Biochemist: The target is a GNAT acetyltransferase from the Rhizobium/Agrobacterium group.

Target sequence: MKEMCPVDIAPLGMSVVITPLRDPLAGGVMPLAEAARQEGYSHILRIAEEWSSGINRFERRGESLLGAHDQGLLIAVGGMTIEPTRADWLRMRRFYVSREYRGGGIGRRLAEYLLEHARSFTSVVTVHAGSDDASRFWQAMGFLPLTGESYTHTLRLT

Starting minibinder sequence: NKKKKLIKELESELKVLKEQIKQFKKNVEKKAKAGKLTKEQLRRLENHLRSFEAFAKMMGSIIKELKK

Predicted structure:
């Protein structure tokens, strides 16, 4: 990693620890959800809502929720659920990296951990990319775009 | 009752959040003092810290209002 971005500021990320986020509320998901809401994203608050109601605790076969903490504060999340349209597939869900931590590869690290985990459970991972930036991120991870489904990209795991 | 239970849960969450903020702040100050952060890295860490501090303040205000 030798190239600097034109507005480049050395990326934050050296002290970031990625672990299972087993209790999203105690893990700090609510302040992160508010930061996401201020950018127009509601999907991180959904983590807290669905966990509290019991509807989604990321506990089914192959499901996972990871948090990234820097010195004890949550700075990113990412997860997987069973794909609703194919019970033998998984779907990337609930990705968000704090604005201040973007550009340091944290989203890629989260996705890489989840994909490695997924290899034990499925041959295909899906995602719904809600923006051009999200689409570019997932394509850079090897996902291929498609149309006609409730997901927008797939990756076949080897 | 449901209101008292909610207040207790929010207070517990706020206490945990305040401790996480305190530890983050201490660690950032230590790294800055040791010369291990660029000016821009420090600015970004402080911005993230302020976001969490603002949330903690809002949470405290919500708890105070619920107790009225």
């Amino acid at each position: 990693m030798k190239e600097m971005c034109p507005v480049d500021i050395a990326p934050l990320g050296m002290s970031v620890v990625i672990t299972p986020l087993r209790d999203p509320l105690a893990g700090g998901v609510m302040p992160l959800a508010e930061a996401a809401r201020q950018e127009g994203y509601s999907h991180i608050l959904r983590i807290a809502e669905e966990w509290s109601s019991g509807i989604n605790r990321f506990e089914r076969r192959g499901e996972s929720l990871l948090g990234a903490h820097d010195q004890g504060l949550l700075i990113a999340v990412g997860g997987m659920t069973i794909e609703p349209t194919r019970a033998d597939w998984l779907r990337m869900r609930r990705f968000y990296v704090s604005r201040e931590y973007r550009g340091g590869g944290i989203g890629r690290r989260l996705a890489e951990y989840l994909l490695e985990h997924a290899r034990s459970f499925t041959s295909v991972v899906t995602v719904h990319a809600g923006s051009d930036d999200a689409s570019r991120f997932w394509q850079a991870m090897g996902f291929l775009p498609l149309t006609g489904e409730s997901y927008t990209h797939t990756l076949r795991l080897t | 009752n449901k209101k008292k239970k909610l207040i207790k849960e929010l207070e517990s969450e706020l206490k945990v959040l305040k401790e996480q903020i305190k530890q983050f702040k201490k660690n950032v100050e230590k790294k800055a003092k040791a010369g291990k952060l660029t000016k821009e890295q420090l600015r970004r860490l402080e911005n993230h810290l302020r976001s969490f501090e603002a949330f903690a303040k809002m949470m405290g205000s919500i708890i105070k209002e619920l107790k009225k």

Structural biologist: Every structure and effect we discuss is a computed prediction, not a measurement.

Biochemist: What does His48→Tyr do in the binder's second helix?

Structural biologist: It makes a far poorer predicted binder. His48 sits against the target's Leu73, Ile75, Glu100 and Tyr101, hydrogen bonding to Ser98 and the Leu74 backbone. With tyrosine, the binder cannot be placed reliably. Disturbing that network may be costly in this sequence, and the starting design remains the parent.

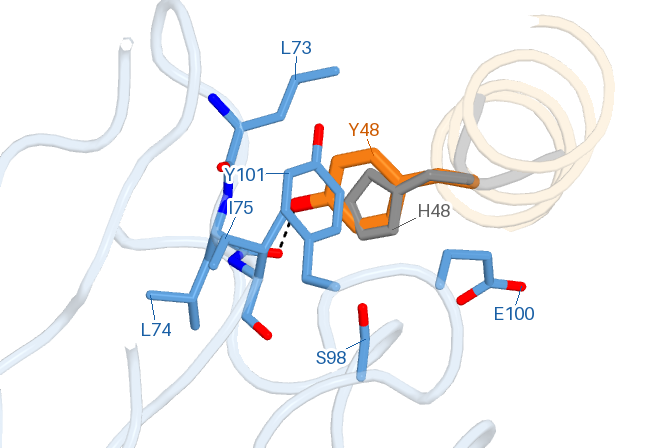
His48→Tyr near target Leu73, Leu74, Ser98 and Glu100, with the old side chain gray, the new one orange and target residues blue. Only one of the repeated predictions is pictured each time, with dashes for its possible hydrogen bonds; the discussion ignores those that don't recur across predictions.

Biochemist: And Gln23→Thr in the first helix, with Glu40→Asp in the second?

Structural biologist: That mutant is a better predicted binder and becomes the parent. Neither original residue holds a steady contact. Thr23 only grazes target Gln71, and Asp40 stays unengaged, so the contacts don't explain the gain.

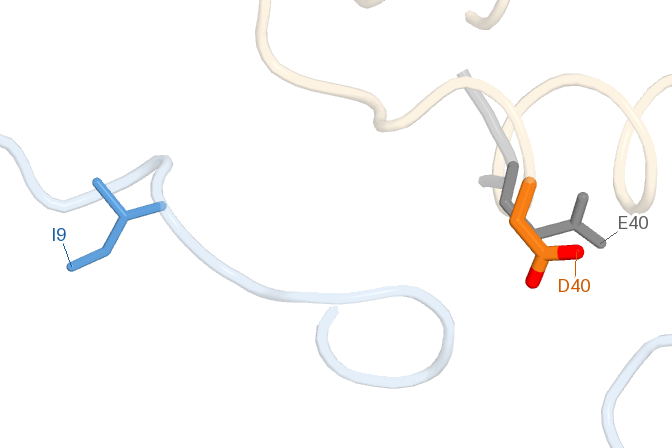
Glu40→Asp, shown with target Ile9.

Biochemist: What about Lys36→Leu in the loop, plus Phe52→Met in the second helix?

Structural biologist: The result is a much poorer predicted binder. In the parent, Lys36 meets target Asp8, while Phe52 rests on a hydrophobic patch formed by target Pro31, Leu32 and Leu73. The mutant has no dependable placement. Losing either the charge or the aromatic ring could be responsible.

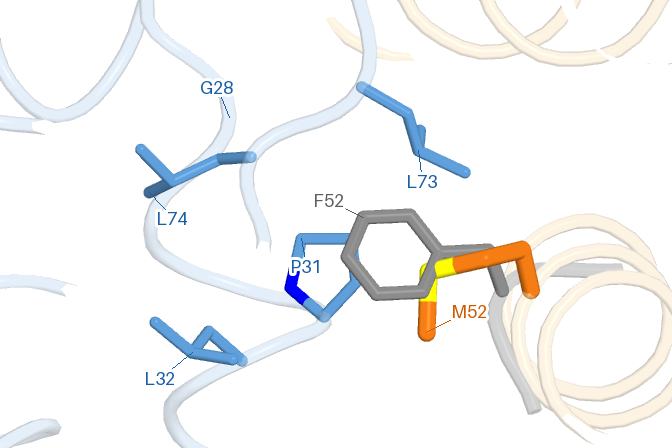
Phe52→Met beside target Pro31, Leu32 and Leu73.

Biochemist: How does Phe52→Asn fare alone?

Structural biologist: It is a far poorer predicted binder. Of the target's hydrophobic patch, the small, polar asparagine reaches only Leu73. The binder's His48 also loses its hydrogen bonds, and its Gln20 shifts from the target's Ala26 backbone toward Gly72 and Leu73. I infer that phenylalanine helps seat both helices.

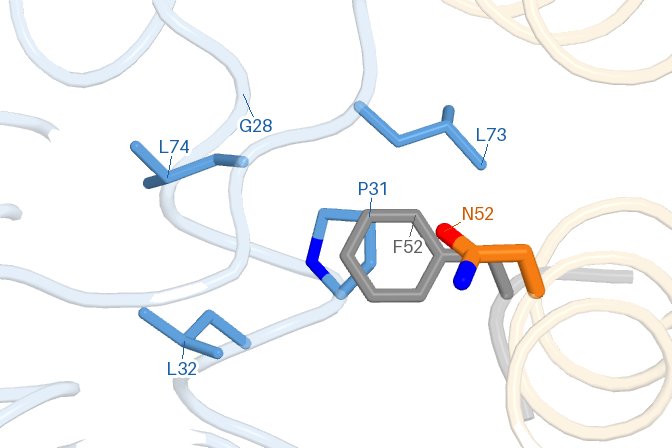
Phe52→Asn with target Gly28, Pro31, Leu32 and Leu73.

Biochemist: Suppose Phe52→Asn comes with Phe24→Tyr in the first helix?

Structural biologist: The pair gives a poorer predicted binder than the parent. Asn52 again reaches only target Leu73. Tyr24 keeps phenylalanine's contacts with target Asp70, Gln71 and Leu73 and adds a hydrogen bond to Tyr101. The setback is smaller than with Asn52 alone, suggesting that tyrosine helps, but neither substitution is kept here.

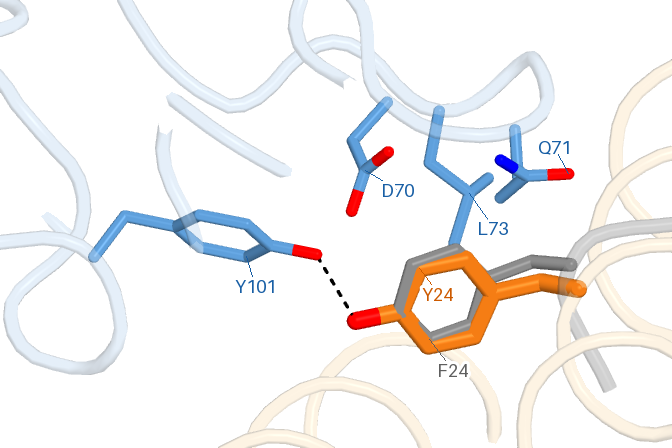
Phe24→Tyr among target Asp70, Gln71, Leu73 and Tyr101.

Biochemist: What happens with Phe24→Leu and Phe52→Leu together?

Structural biologist: We get a much poorer predicted binder, with no trustworthy bound arrangement. The parent's two rings both touch target Leu73. Leucine preserves their hydrophobic character but lacks the broad, flat face, so shape probably matters at one or both positions.

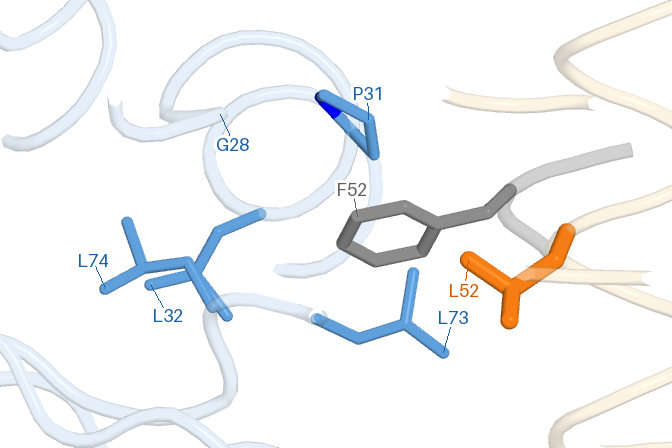
Phe52→Leu near target Pro31, Leu32 and Leu73.

Biochemist: And Val16→Asn with Phe24→Tyr, both in the first helix?

Structural biologist: This is a better predicted binder, and both substitutions carry forward. Val16 only brushes target Ala26, whereas the asparagine amide hydrogen bonds to its backbone. Tyr24 again preserves the ring's packing and bonds to target Tyr101, and the binder's Thr38 now meets target Ile9. The added polar contacts plausibly help, though I can't divide the credit.

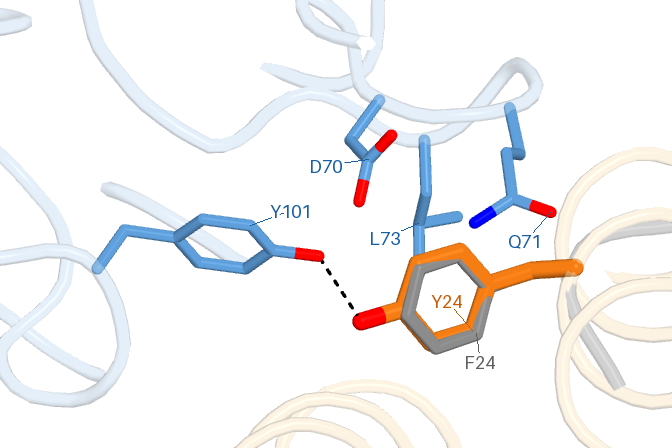
Phe24→Tyr beside target Asp70, Gln71, Leu73 and Tyr101.

Biochemist: From that parent, what do Asn16→Glu and Phe52→Tyr give?

Structural biologist: A far poorer predicted binder, whose position on the target is uncertain. Glutamate's side chain cannot donate Asn16's hydrogen bond to target Ala26, and tyrosine brings a hydroxyl to the hydrophobic patch under Phe52. Either could be the trouble.

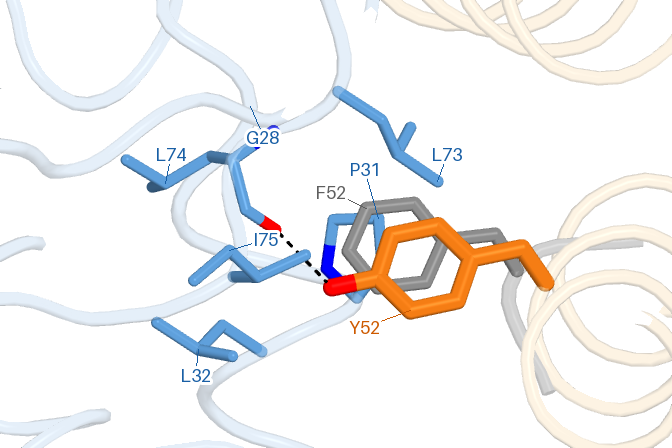
Phe52→Tyr with target Pro31, Leu32, Leu73 and Leu74.

Biochemist: How about Leu45→Met in the second helix?

Structural biologist: Methionine makes a better predicted binder, our new parent. Leu45 touches target Leu12 and Tyr101, while Met45 touches only Leu12, and the binder's Thr38 loses target Ile9. A flexible hydrophobic chain may fit Leu12 more comfortably, but the contacts alone don't account for the improvement.

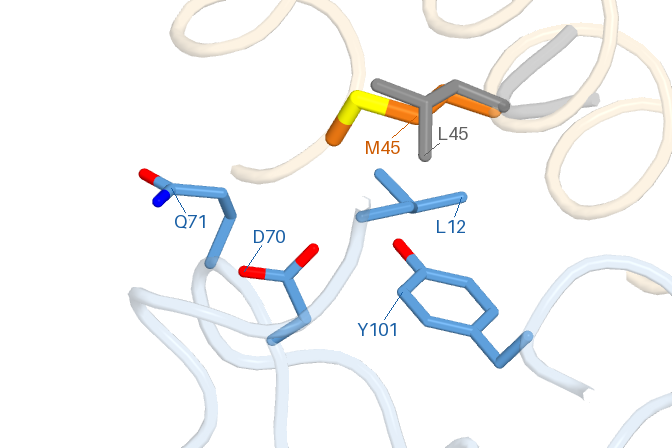
Leu45→Met near target Leu12 and Tyr101.

Biochemist: What comes of Ile21→Leu and Lys31→Arg in the first helix?

Structural biologist: Though both are conservative, the mutant is a much poorer predicted binder. Leu21 leans more fully on target Leu73, but Arg31 gives up lysine's contact with target Gln71 and merely skims Leu12 and Ser15. The binder's Gln20 loses its bond to target Ala26, and its Arg44 and His48 lose some packing. That suggests a disturbance spreading across the interface.

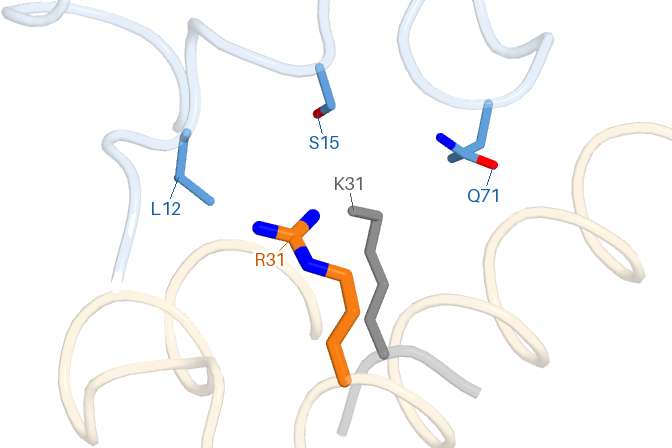
Lys31→Arg with target Leu12, Ser15 and Gln71.

Biochemist: And Leu17→Gln in the first helix, combined with Met45→Gly?

Structural biologist: That is a poorer predicted binder. Gln17 still meets target Pro31, though with a more polar side chain. Gly45 loses target Leu12 and hardly reaches Tyr101. Some packing appears elsewhere, but the binder's Tyr24 and Asn27 lose their hydrogen bonds to target Tyr101 and Gln71, respectively. Reduced hydrophobic cover or glycine's tendency to loosen helices could contribute.

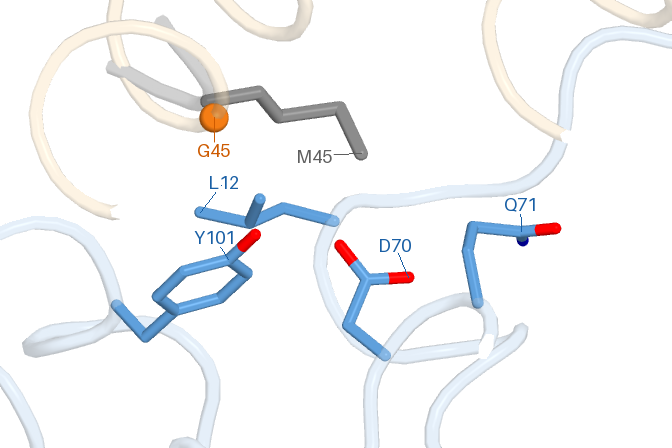
Met45→Gly beside target Leu12, Gln71 and Tyr101.

Biochemist: What about Gln20→Leu with Phe55→Met, one in each helix?

Structural biologist: They yield a far poorer predicted binder that cannot be positioned with confidence. Leucine's side chain cannot replace Gln20's hydrogen bond to the target's Ala26 backbone. Methionine lacks the ring that Phe55 lays against target Met30, Pro31 and Glu34. Either loss might explain it.

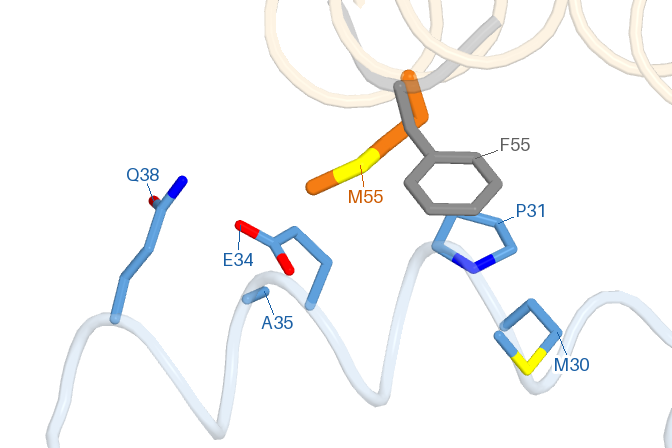
Phe55→Met, overlaid on the parent's pose, near target Met30, Pro31 and Glu34.

Biochemist: And Lys31→Tyr with Phe55→Leu?

Structural biologist: Again a much poorer predicted binder, without a reliable complex to inspect. The substitutions remove the lysine lying against target Gln71 and the ring covering target Pro31. Both mutants lacking Phe55 fare badly, which hints that it matters, but each carries another substitution.

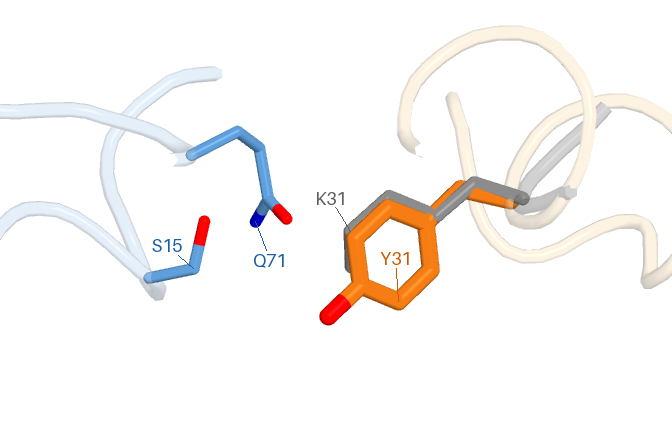
Lys31→Tyr, overlaid on the parent's pose, with target Ser15 and Gln71.

Biochemist: How do His48→Tyr, Glu53→Gln and Met58→Arg behave together in the second helix?

Structural biologist: The mutant is a comparable predicted binder, so the parent stays. Tyr48 occupies histidine's site and keeps the bond to the target's Leu74 backbone, touching Ser98 without bonding to it. Binder position 53 remains unengaged, Arg58 newly grazes target Glu34, and the binder's Phe52 loses target Leu32. Tyrosine can therefore fit here, unlike in the starting design. Its companions or the inherited substitutions may make the difference.

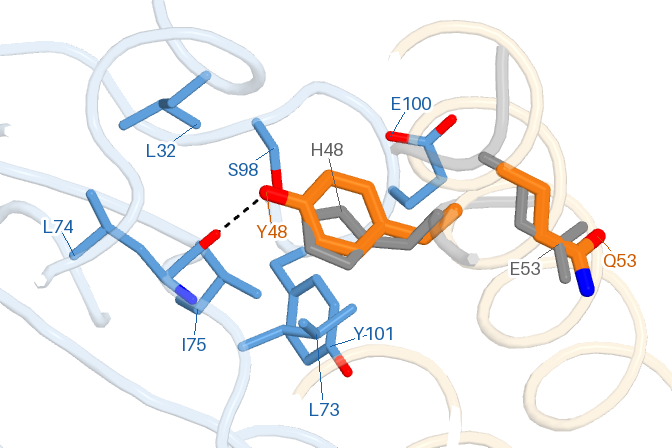
His48→Tyr and Glu53→Gln with target Leu73, Leu74, Ser98 and Glu100.

Biochemist: What if His48→Lys accompanies Phe52→Tyr?

Structural biologist: Then we have a far poorer predicted binder. Lys48 forms a salt bridge with target Glu100 but loses histidine's hydrogen bonds and its contact with target Tyr101. Tyr52 bonds to the target's Leu74 backbone while losing Leu32, and the binder's Gln20 switches from target Ala26 to Gly27. The new polar contacts apparently cannot make up for the original fit.

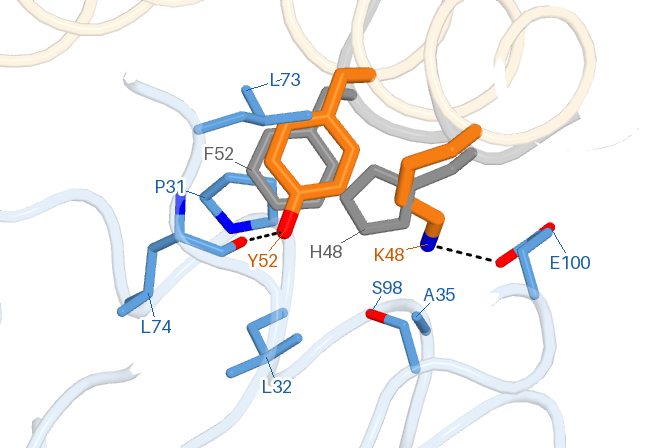
His48→Lys and Phe52→Tyr near target Pro31, Leu32, Leu74 and Glu100.

Biochemist: What does Arg44→Tyr do in the second helix?

Structural biologist: On its own, it makes a much poorer predicted binder. Arg44 lies against target Leu12 and Glu100 and hydrogen bonds to the Glu100 backbone. Tyrosine retains only the packing against Glu100. Arginine's reach and hydrogen bond donors seem important, and its charge may suit that acidic neighbor.

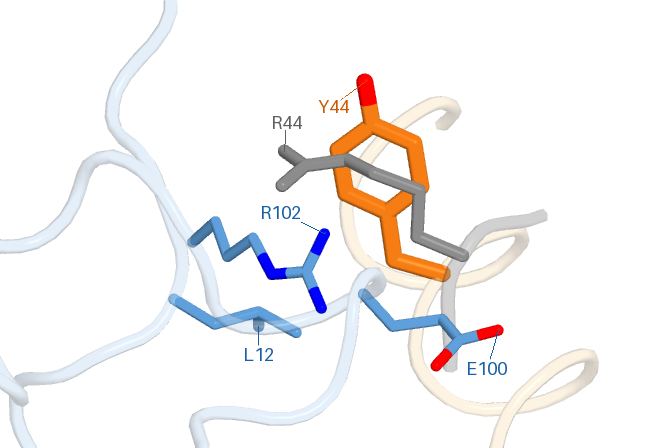
Arg44→Tyr beside target Leu12, Glu100 and Arg102.

Biochemist: And Ser61→Asp, farther along that helix?

Structural biologist: It is about as good a predicted binder as the parent and isn't kept. Neither side chain steadily touches the target, which probably explains why the added charge matters little.

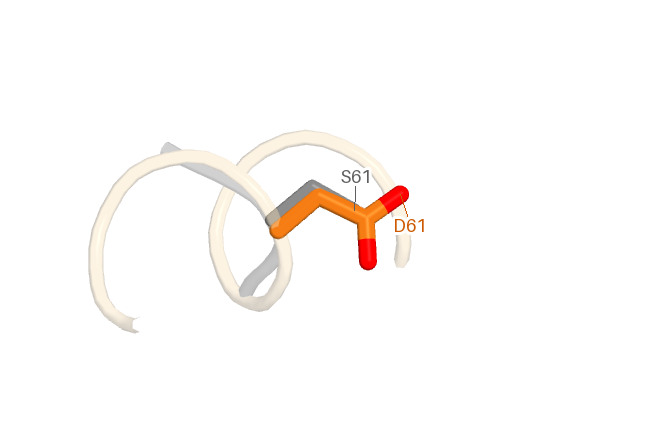
Ser61→Asp, with no target residue close enough to be drawn.

Biochemist: What about Glu13→Ile in the first helix, with Met58→Arg and Lys64→Glu in the second?

Structural biologist: Together they produce a better predicted binder, and all three are kept. Glu13 only skims target Leu25, whereas isoleucine nestles against Leu25 and Met30. Arg58 gains glancing contact with target Glu34 and Gln38, and binder position 64 stays out of contact. Matching a hydrophobic side chain to a hydrophobic surface is a plausible explanation, but no mutant isolates Ile13.

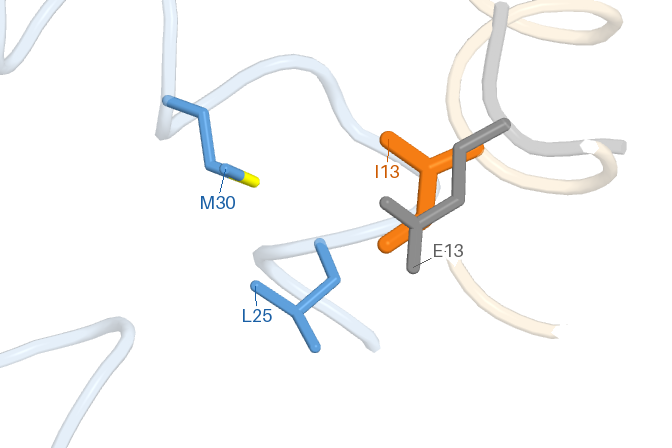
Glu13→Ile with target Leu25 and Met30.

Biochemist: How does Thr38→Trp in the loop fare?

Structural biologist: As a predicted binder it is essentially unchanged, so threonine stays. Tryptophan trades target Ile9 for Lys2, Met4, Cys5 and Ala10. A hydrogen bond to the target's Ala10 backbone also passes from the binder's Gln41 to its Arg44. Broader contact with the target's N-terminal stretch brings no evident benefit.

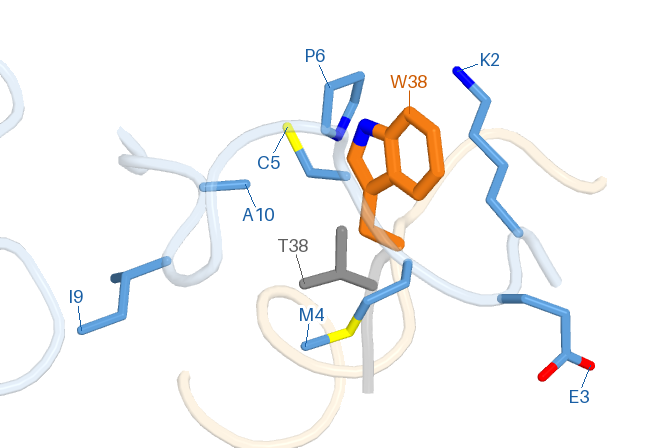
Thr38→Trp near target Lys2, Met4, Cys5, Ile9 and Ala10.

Biochemist: Which design comes out best overall?

Structural biologist: The one carrying Glu13→Ile, Val16→Asn, Gln23→Thr, Phe24→Tyr, Glu40→Asp, Leu45→Met, Met58→Arg and Lys64→Glu. It is a far better predicted binder than the starting design, with a confidently modelled interface.

Final sequence: NKKKKLIKELESILKNLKEQIKTYKKNVEKKAKAGKLTKDQLRRMENHLRSFEAFAKRMGSIIEELKK

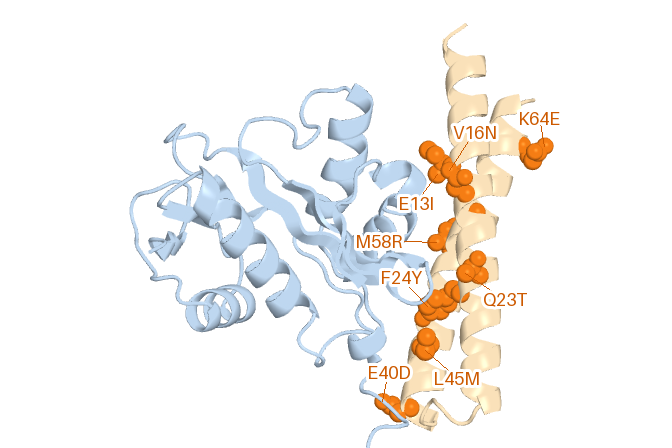
The final complex, with the target pale blue, the binder pale orange and side chains that differ from the start as orange spheres.

Biochemist: So what does this target want from a binder?

Structural biologist: The predictions favor hydrophobic cover over the target's Leu25, Met30, Pro31, Leu32 and Leu73, supplied by the binder's Ile13, Leu17, Phe52 and Phe55. The evidence is clearest for phenylalanine at 52. Against target Leu12, they prefer methionine to leucine at binder position 45.

Around that packing, they favor well-placed hydrogen bonds: binder Gln20 to the target's Ala26 backbone, Tyr24 to target Tyr101, Arg44 to the target's Glu100 backbone, and His48 to target Ser98 and the Leu74 backbone. The binder's Asn16 is less certain, since its bond is not among the final design's main contacts.

They argue against replacing the binder's Phe52 with a small polar residue or its Arg44 with tyrosine, and tyrosine at 48 depends on the surrounding sequence. More tentatively, because the substitutions come in pairs, they discourage glycine at 45, lysine at 48, and replacing the binder's Gln20, Lys31 or Phe55.